# Fitting an antibody to a cofactor biosynthesis protein

How do you grip a surface where charged side chains are interleaved with oily ones? Covering a polar group costs it its water, so a binder must offer hydrogen bonds in return while reaching the nonpolar patches nearby. That was the problem at this site on a dinitrogenase iron-molybdenum cofactor biosynthesis protein from Thermoplasmata.

Target: MKVCIPTASDGGLEDEISEHFGRASTFTIVDLDSGETKVIRNESVHMGGKIYPPEIMAREKVDAMICKGIGVKALFRFSELGIDVYIAEGGKVREILESFKRGDLKKADTGDTCPGHRGY

Starting antibody Fv: VH: EVQLVESGGGLVQPGGSLRLSCAASGFSVSDGSIHWVRQAPGKGLEWVASINLVLGLTSYADSVKGRFTISADTSKNTAYLQMNSLRAEDTAVYYCARISSSSSDSGEYEYYWGQGTLVTVSS VL: DIQMTQSPSSLSASVGDRVTITCRASQSISNNLAWYQQKPGKAPKLLIYSYNTLQSGVPSRFSGSRSGTDFTLTISSLQPEDFATYYCQQFWLNPYTFGQGTKVEIK

The two are predicted to dock like this:
Amino acid sequence: MKVCIPTASDGGLEDEISEHFGRASTFTIVDLDSGETKVIRNESVHMGGKIYPPEIMAREKVDAMICKGIGVKALFRFSELGIDVYIAEGGKVREILESFKRGDLKKADTGDTCPGHRGY
Amino acid sequence: EVQLVESGGGLVQPGGSLRLSCAASGFSVSDGSIHWVRQAPGKGLEWVASINLVLGLTSYADSVKGRFTISADTSKNTAYLQMNSLRAEDTAVYYCARISSSSSDSGEYEYYWGQGTLVTVSS
Amino acid sequence: DIQMTQSPSSLSASVGDRVTITCRASQSISNNLAWYQQKPGKAPKLLIYSYNTLQSGVPSRFSGSRSGTDFTLTISSLQPEDFATYYCQQFWLNPYTFGQGTKVEIK
Repeated sequence: MKVCIPTASDGGLEDEISEHFGRASTFTIVDLDSGETKVIRNESVHMGGKIYPPEIMAREKVDAMICKGIGVKALFRFSELGIDVYIAEGGKVREILESFKRGDLKKADTGDTCPGHRGY
Repeated sequence: EVQLVESGGGLVQPGGSLRLSCAASGFSVSDGSIHWVRQAPGKGLEWVASINLVLGLTSYADSVKGRFTISADTSKNTAYLQMNSLRAEDTAVYYCARISSSSSDSGEYEYYWGQGTLVTVSS
Repeated sequence: DIQMTQSPSSLSASVGDRVTITCRASQSISNNLAWYQQKPGKAPKLLIYSYNTLQSGVPSRFSGSRSGTDFTLTISSLQPEDFATYYCQQFWLNPYTFGQGTKVEIK
């Protein structure tokens, strides 16, 4: 199972979750079975017709994305791609993954969207 | 060749303790998850515990929390299940299992199982 | 916990029959389901992971499919060596629960 966490700086298990997944500096992708960690830099792709984070994560075979907030448009796109979205309050990737595996994170739905998000 | 060999099973009285070993070869226990799964005589499979040393994660079934401890010794390439306060319902064959990626970029996984070791908890 | 409800608990079939076994998750588990075969006195053997990916060396008569939280193992033409007990397991959240098993017996 692969989980993606948008990260604030250089990525990895000790990095912090980004405040906004679409503006994250990096995406940290962790295979929870093998322990493998892959970091992808977030290229700025917010201009229309560009590849967006949900498509990038689908290409990387991500099963779940964990963020602090998400817009309705992006949540719908993740759902179309078969990627579940969960909400974390913050912290390091390692700590968030522990909480996720315990079932402590709430799965996002349309009622949990961040008002300030522009679809991401 | 990937191989897992369990040992340490046997007969123990209720309230007793045993330590199971899962000796690994063909891979490092530090490179993935090791799981313990048990099967009571004539019953189905029950997941017991898992460890991933890369992530520093351990997990337990509710039925064993506080009584069982999963660990690993990388120098011996061996995982352990310390079982304390044993109960009759812990009587089972205990398997260790490994999940691995066959290629880092392919997303393919292989699951390997040991042969099992029998634990009998009886007065 | 995620409950895995497997059905039927047993079935009788003849060589050459198409066999279908189902497993329903109590919540979404994405694609994180495995199918196992177990023969008496042996460890479980992985057949399928990620709901539809055959493990290396598994015959192509085995297949997996998904509709929402309903997962299906199909044996297209049952062979003598396929008489065994079959289990599903989810790998989404701890505890990594199994279905109760389906015993496939010769008719």

Nothing here was measured; every structure and outcome is a computed prediction.

H: and L: mark the antibody's heavy and light chains, each numbered sequentially; target residues have no prefix. Each mutant was made from the template, the best design up to that point.

## 1. L:Leu93Glu

L:Leu93Glu yielded a far looser predicted binder than the template. The leucine had rested against Phe100 and Lys101. The mutant could not be placed reliably, but a charge probably suited that nonpolar contact poorly.

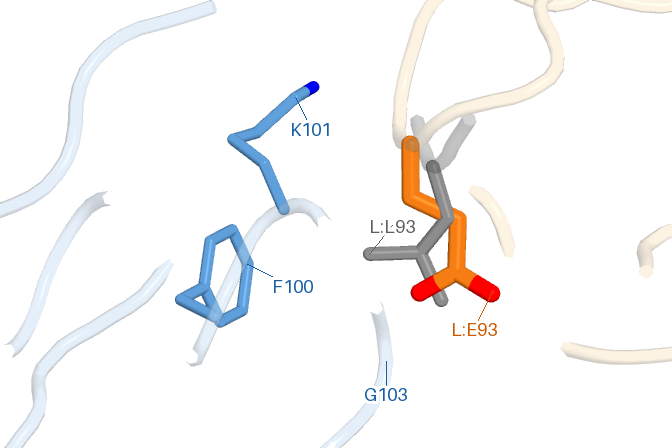
L:Leu93Glu near Phe100 and Lys101, with the old side chain gray, the new one orange and target residues blue. Only one of the repeated predictions is pictured each time, with dashes for its possible hydrogen bonds; the description keeps to bonds found in a majority of the models.

## 2. L:Leu93Trp

Next to the template, L:Leu93Trp was predicted to bind worse. Its placement was uncertain. Tryptophan cost less than glutamate, suggesting that nonpolar character mattered beside Phe100, but so did size.

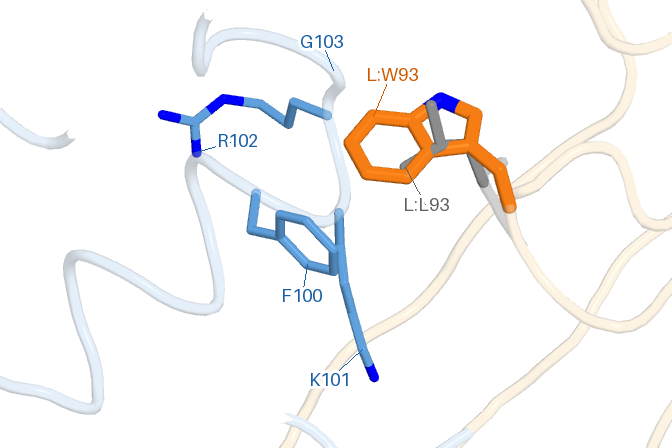
L:Leu93Trp with target residues Phe100 through Gly103.

## 3. H:Ser106Asp/L:Asn94Trp

The predicted binding outlook for H:Ser106Asp/L:Asn94Trp was strongly negative. The serine had lacked a steady partner, while the asparagine's backbone had hydrogen-bonded to that of Lys101. No dependable complex emerged, and neither edit could be blamed alone.

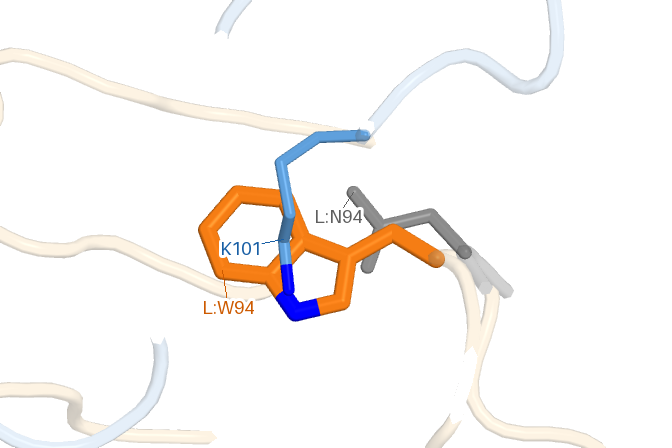
L:Asn94Trp beside Lys101.

## 4. L:Asn32Phe

L:Asn32Phe gave a much looser binder in the prediction. The asparagine had touched Met1. Phenylalanine often suits methionine, so perhaps the ring lacked room, although the modelled complex was too uncertain to tell.

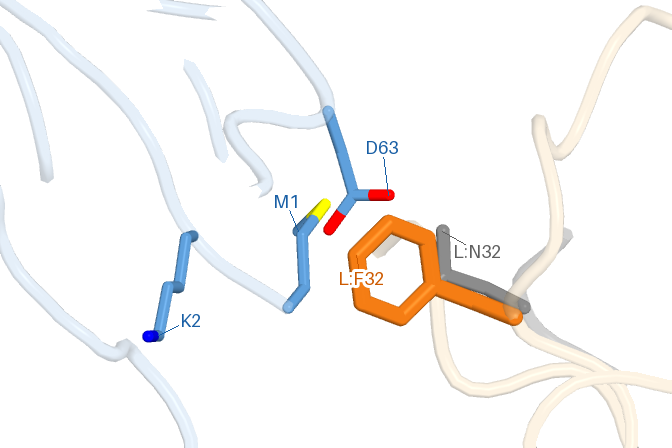
L:Asn32Phe with Met1, Lys2 and Asp63.

## 5. H:Ile99Ala/L:Asn94Lys

Compared with the template, H:Ile99Ala/L:Asn94Lys was expected to bind far worse. The isoleucine had only grazed Asp33, and the asparagine had bonded to Lys101. Repulsion between lysines was conceivable, but the new contacts were unresolved and the edits inseparable.

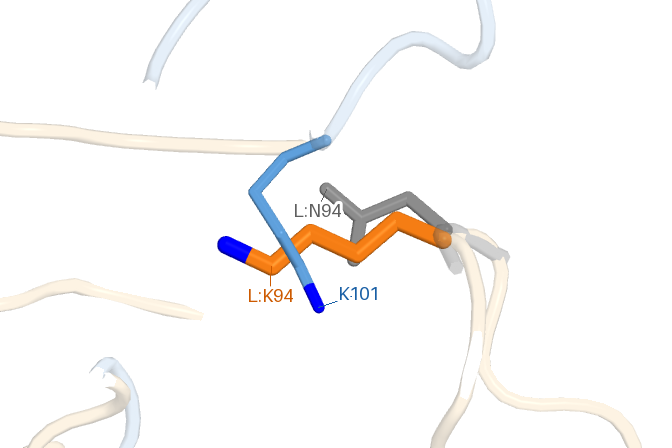
L:Asn94Lys beside Lys101.

## 6. L:Asn94Ser

For L:Asn94Ser, the computed binding outlook was sharply negative. Even this small polar replacement left no trustworthy arrangement. Because the bond to Lys101 used backbone atoms, asparagine's side chain may have helped by shaping its own loop.

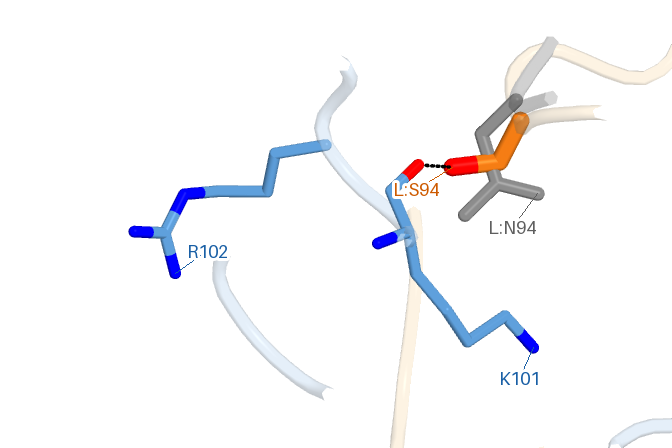
L:Asn94Ser with Lys101 and Arg102.

## 7. H:Ser33Tyr

H:Ser33Tyr produced a far looser predicted binder. Serine had hydrogen-bonded to the backbone of Asp33 through both its backbone and its side chain. Tyrosine's position was unclear, but its hydroxyl probably reached too far to substitute.

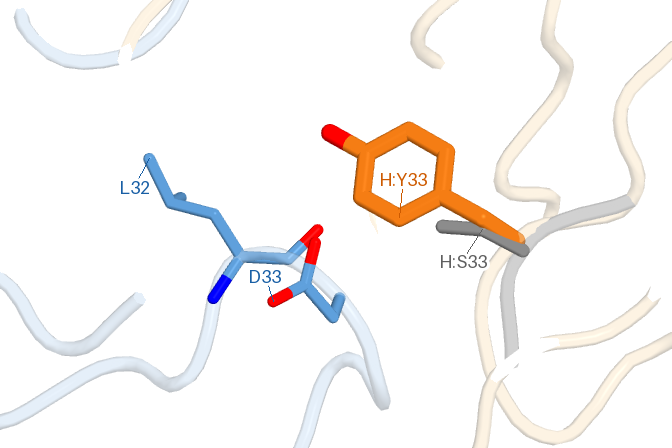
H:Ser33Tyr with Leu32 and Asp33.

## 8. H:Asp31Gly/L:Ser28Lys

Against the template, H:Asp31Gly/L:Ser28Lys was modelled as binding worse. The aspartate had brushed Ser34, and the serine had hydrogen-bonded to Asp84. Lysine could in principle pair with that acid, but no reliable structure supported this. The starting design remained the template.

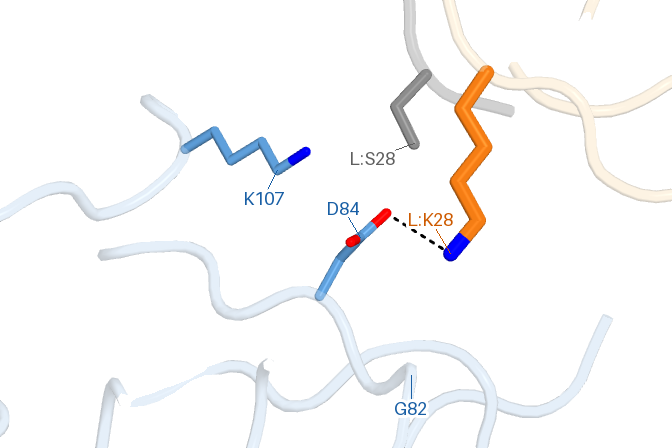
L:Ser28Lys with Gly82, Asp84 and Lys107.

## 9. H:Val54Ala/H:Asp105Gly

The predicted binding outlook for H:Val54Ala/H:Asp105Gly was positive, and it became the template. Valine had leaned on Gly35, whereas alanine skimmed Leu13, Gly35 and Arg94. Position H:105 had no steady contact before or after.

Elsewhere, H:Gly32 and H:Tyr109 gained hydrogen bonds to the backbones of Ser34 and Met1, respectively, while H:Asn52 lost its bond to Asp33. The smaller residues may together have let the loops settle differently.

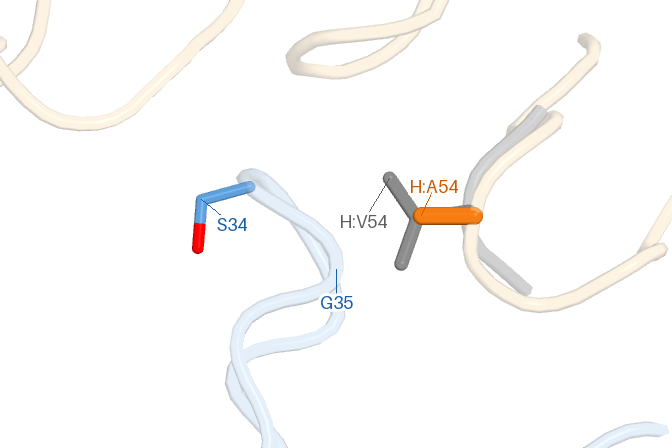
H:Val54Ala with Ser34 and Gly35.

## 10. H:Gly32Ser/H:Ser101Ala

H:Gly32Ser/H:Ser101Ala yielded a much weaker predicted binder. Glycine had supplied the new backbone bond to Ser34, and serine had lightly touched Asp31 and Ser34. No clear complex formed in the model; either crowding or the lost hydroxyl could have been responsible.

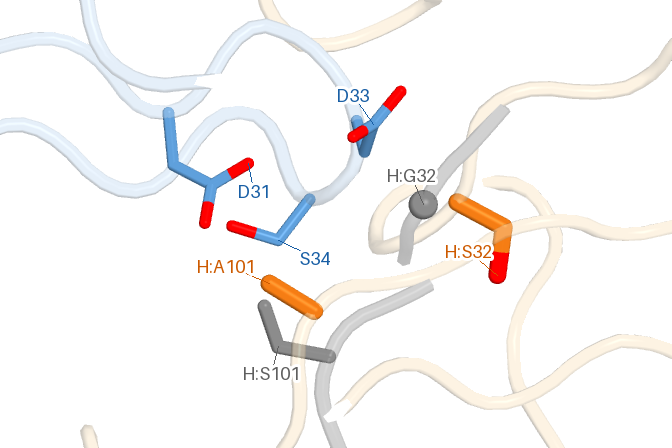
H:Gly32Ser/H:Ser101Ala with Asp31, Asp33 and Ser34.

## 11. H:Leu57Trp

Next to the template, H:Leu57Trp was predicted to bind better, and it was carried forward. Leucine had contacted Glu98; tryptophan also reached Leu32, Leu97 and Lys101. Its broad ring probably buried more nonpolar surface, including the carbon stems of the charged residues.

Meanwhile, H:Tyr109 switched a hydrogen bond from Asp31 to Asp33, H:Gly32 lost its bond to Ser34, and H:Leu55 lost touch with Val30.

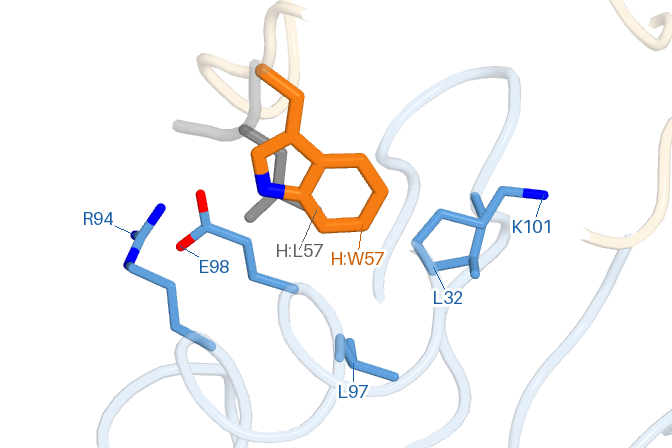
H:Leu57Trp with Leu32, Leu97, Glu98 and Lys101.

## 12. H:Ser101Glu/L:Leu93Met

The computed binding outlook for H:Ser101Glu/L:Leu93Met was strongly negative. The serine had by now been hydrogen-bonding to Asp31, which glutamate might repel. Methionine might also have fitted Phe100 and Lys101 less well than leucine. The uncertain structure settled neither possibility.

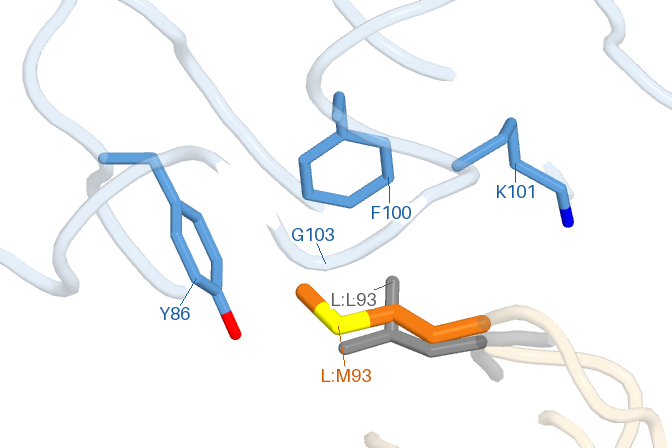
L:Leu93Met with Tyr86, Phe100 and Lys101.

## 13. H:Trp57Leu/L:Asn94Asp

H:Trp57Leu/L:Asn94Asp gave a far looser predicted binder. It removed the helpful ring beside Leu97 and changed the residue bonded to Lys101. Any attraction between aspartate and that lysine apparently failed to compensate, and the mutant had no convincing placement.

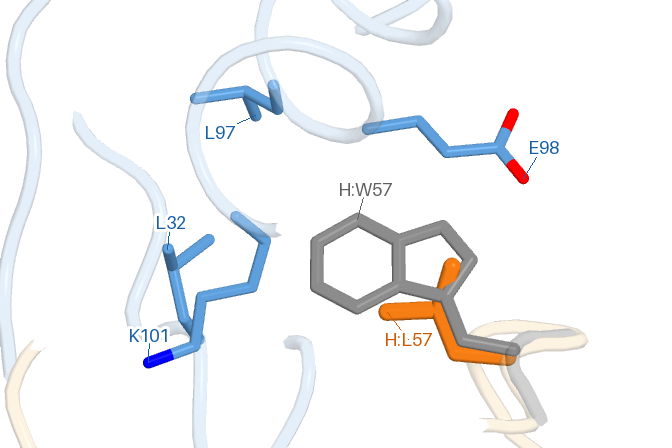
H:Trp57Leu with Leu32, Leu97, Glu98 and Lys101.

## 14. H:Asn52Leu/H:Trp57Phe

H:Asn52Leu/H:Trp57Phe was expected to bind better than the template, and replaced it. Asparagine had been hydrogen-bonding to the backbones of Leu32 and Asp33; leucine instead nestled against Leu32, Ser34 and Gly35. Phenylalanine kept Leu97 and Glu98, trading Leu32 and Lys101 for Arg94.

H:Gly32 and H:Ser33 regained their bonds to the target backbone, although H:Leu55 lost its Leu32 contact and H:Tyr109 its bond to Asp33. The pair plausibly fitted this target loop more closely, but neither edit was tested alone.

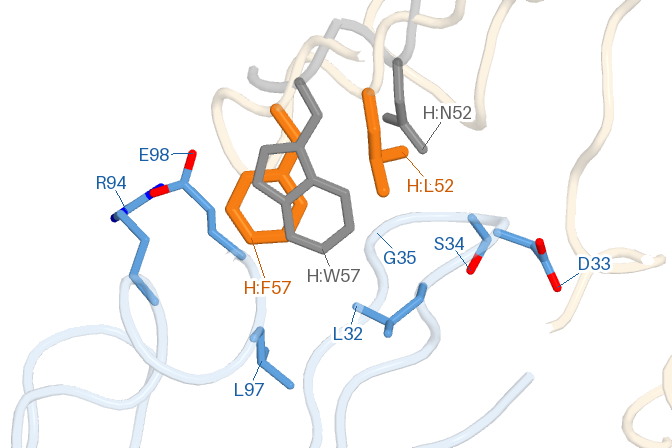
H:Asn52Leu/H:Trp57Phe with Leu32 through Gly35, Arg94, Leu97 and Glu98.

## 15. L:Tyr96Ser

For L:Tyr96Ser, the predicted binding outlook was positive, and the edit was kept. Tyrosine had lain against Lys101 and hydrogen-bonded to it, whereas serine made no lasting contact. H:Ser101 also lost a bond to Ser34, and L:Asn32 its contact with Met1. These losses did not explain the improvement.

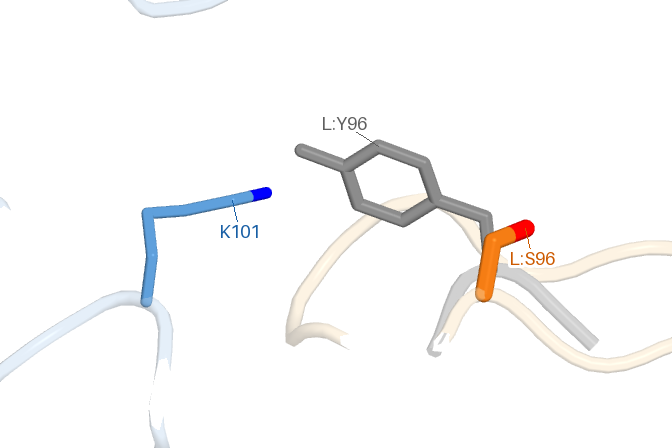
L:Tyr96Ser beside Lys101.

## 16. H:Ser106Asp/H:Tyr109Val

H:Ser106Asp/H:Tyr109Val yielded a far looser predicted binder and was dropped. The serine's backbone had bonded to Lys61. Tyrosine had hydrogen-bonded to Asp31 and the Met1 backbone while lying against Asp31 and Asp33.

Neither replacement held a steady contact, and the antibody shifted, shedding other contacts with Asp33, Ser34 and Gly35. Losing tyrosine's reach and hydroxyl was a plausible cause, though the added acid may have contributed.

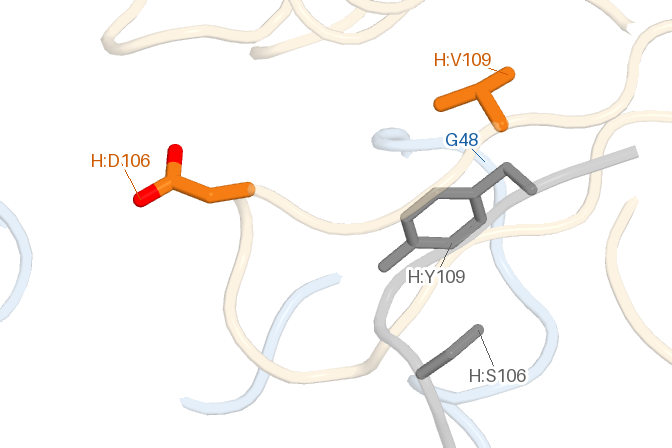
H:Ser106Asp/H:Tyr109Val with Gly48.

## What the predictions favored

The best design was mutant 15, carrying H:Asn52Leu/H:Val54Ala/H:Leu57Phe/H:Asp105Gly/L:Tyr96Ser. It was predicted to bind far better than the start, with a confidently modelled interface.

Final design: VH: EVQLVESGGGLVQPGGSLRLSCAASGFSVSDGSIHWVRQAPGKGLEWVASILLALGFTSYADSVKGRFTISADTSKNTAYLQMNSLRAEDTAVYYCARISSSSSGSGEYEYYWGQGTLVTVSS VL: DIQMTQSPSSLSASVGDRVTITCRASQSISNNLAWYQQKPGKAPKLLIYSYNTLQSGVPSRFSGSRSGTDFTLTISSLQPEDFATYYCQQFWLNPSTFGQGTKVEIK

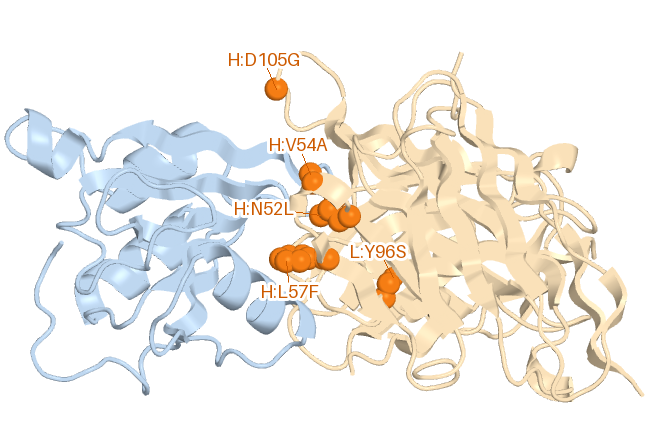
The final complex, with the target pale blue, the binder pale orange and side chains changed from the start as orange spheres.

Along the target's Asp31 to Gly35 stretch, the predictions favored small residues bonding to backbone, H:Gly32 and H:Ser33, alongside nonpolar H:Leu52, H:Ala54 and H:Leu55. They favored an aromatic ring at H:57 against Leu97 and Glu98, and retained H:Tyr109 to bridge Met1 and Asp31.

On the light chain, L:Trp92, never edited, spread its ring across Met1, Asp63, Ala64, Tyr86 and Phe100. Leucine was preferred at L:93 and asparagine at L:94, in a loop whose backbone held Lys101, while serine beat tyrosine at L:96.

The predictions argued against bulky rings at H:33, L:32 and L:93, and against replacing L:Asn94. Every mutant that introduced a charged residue also fared worse, although most carried a second edit. Despite its many charges, this site appeared to favor backbone hydrogen bonds and well-sized nonpolar side chains.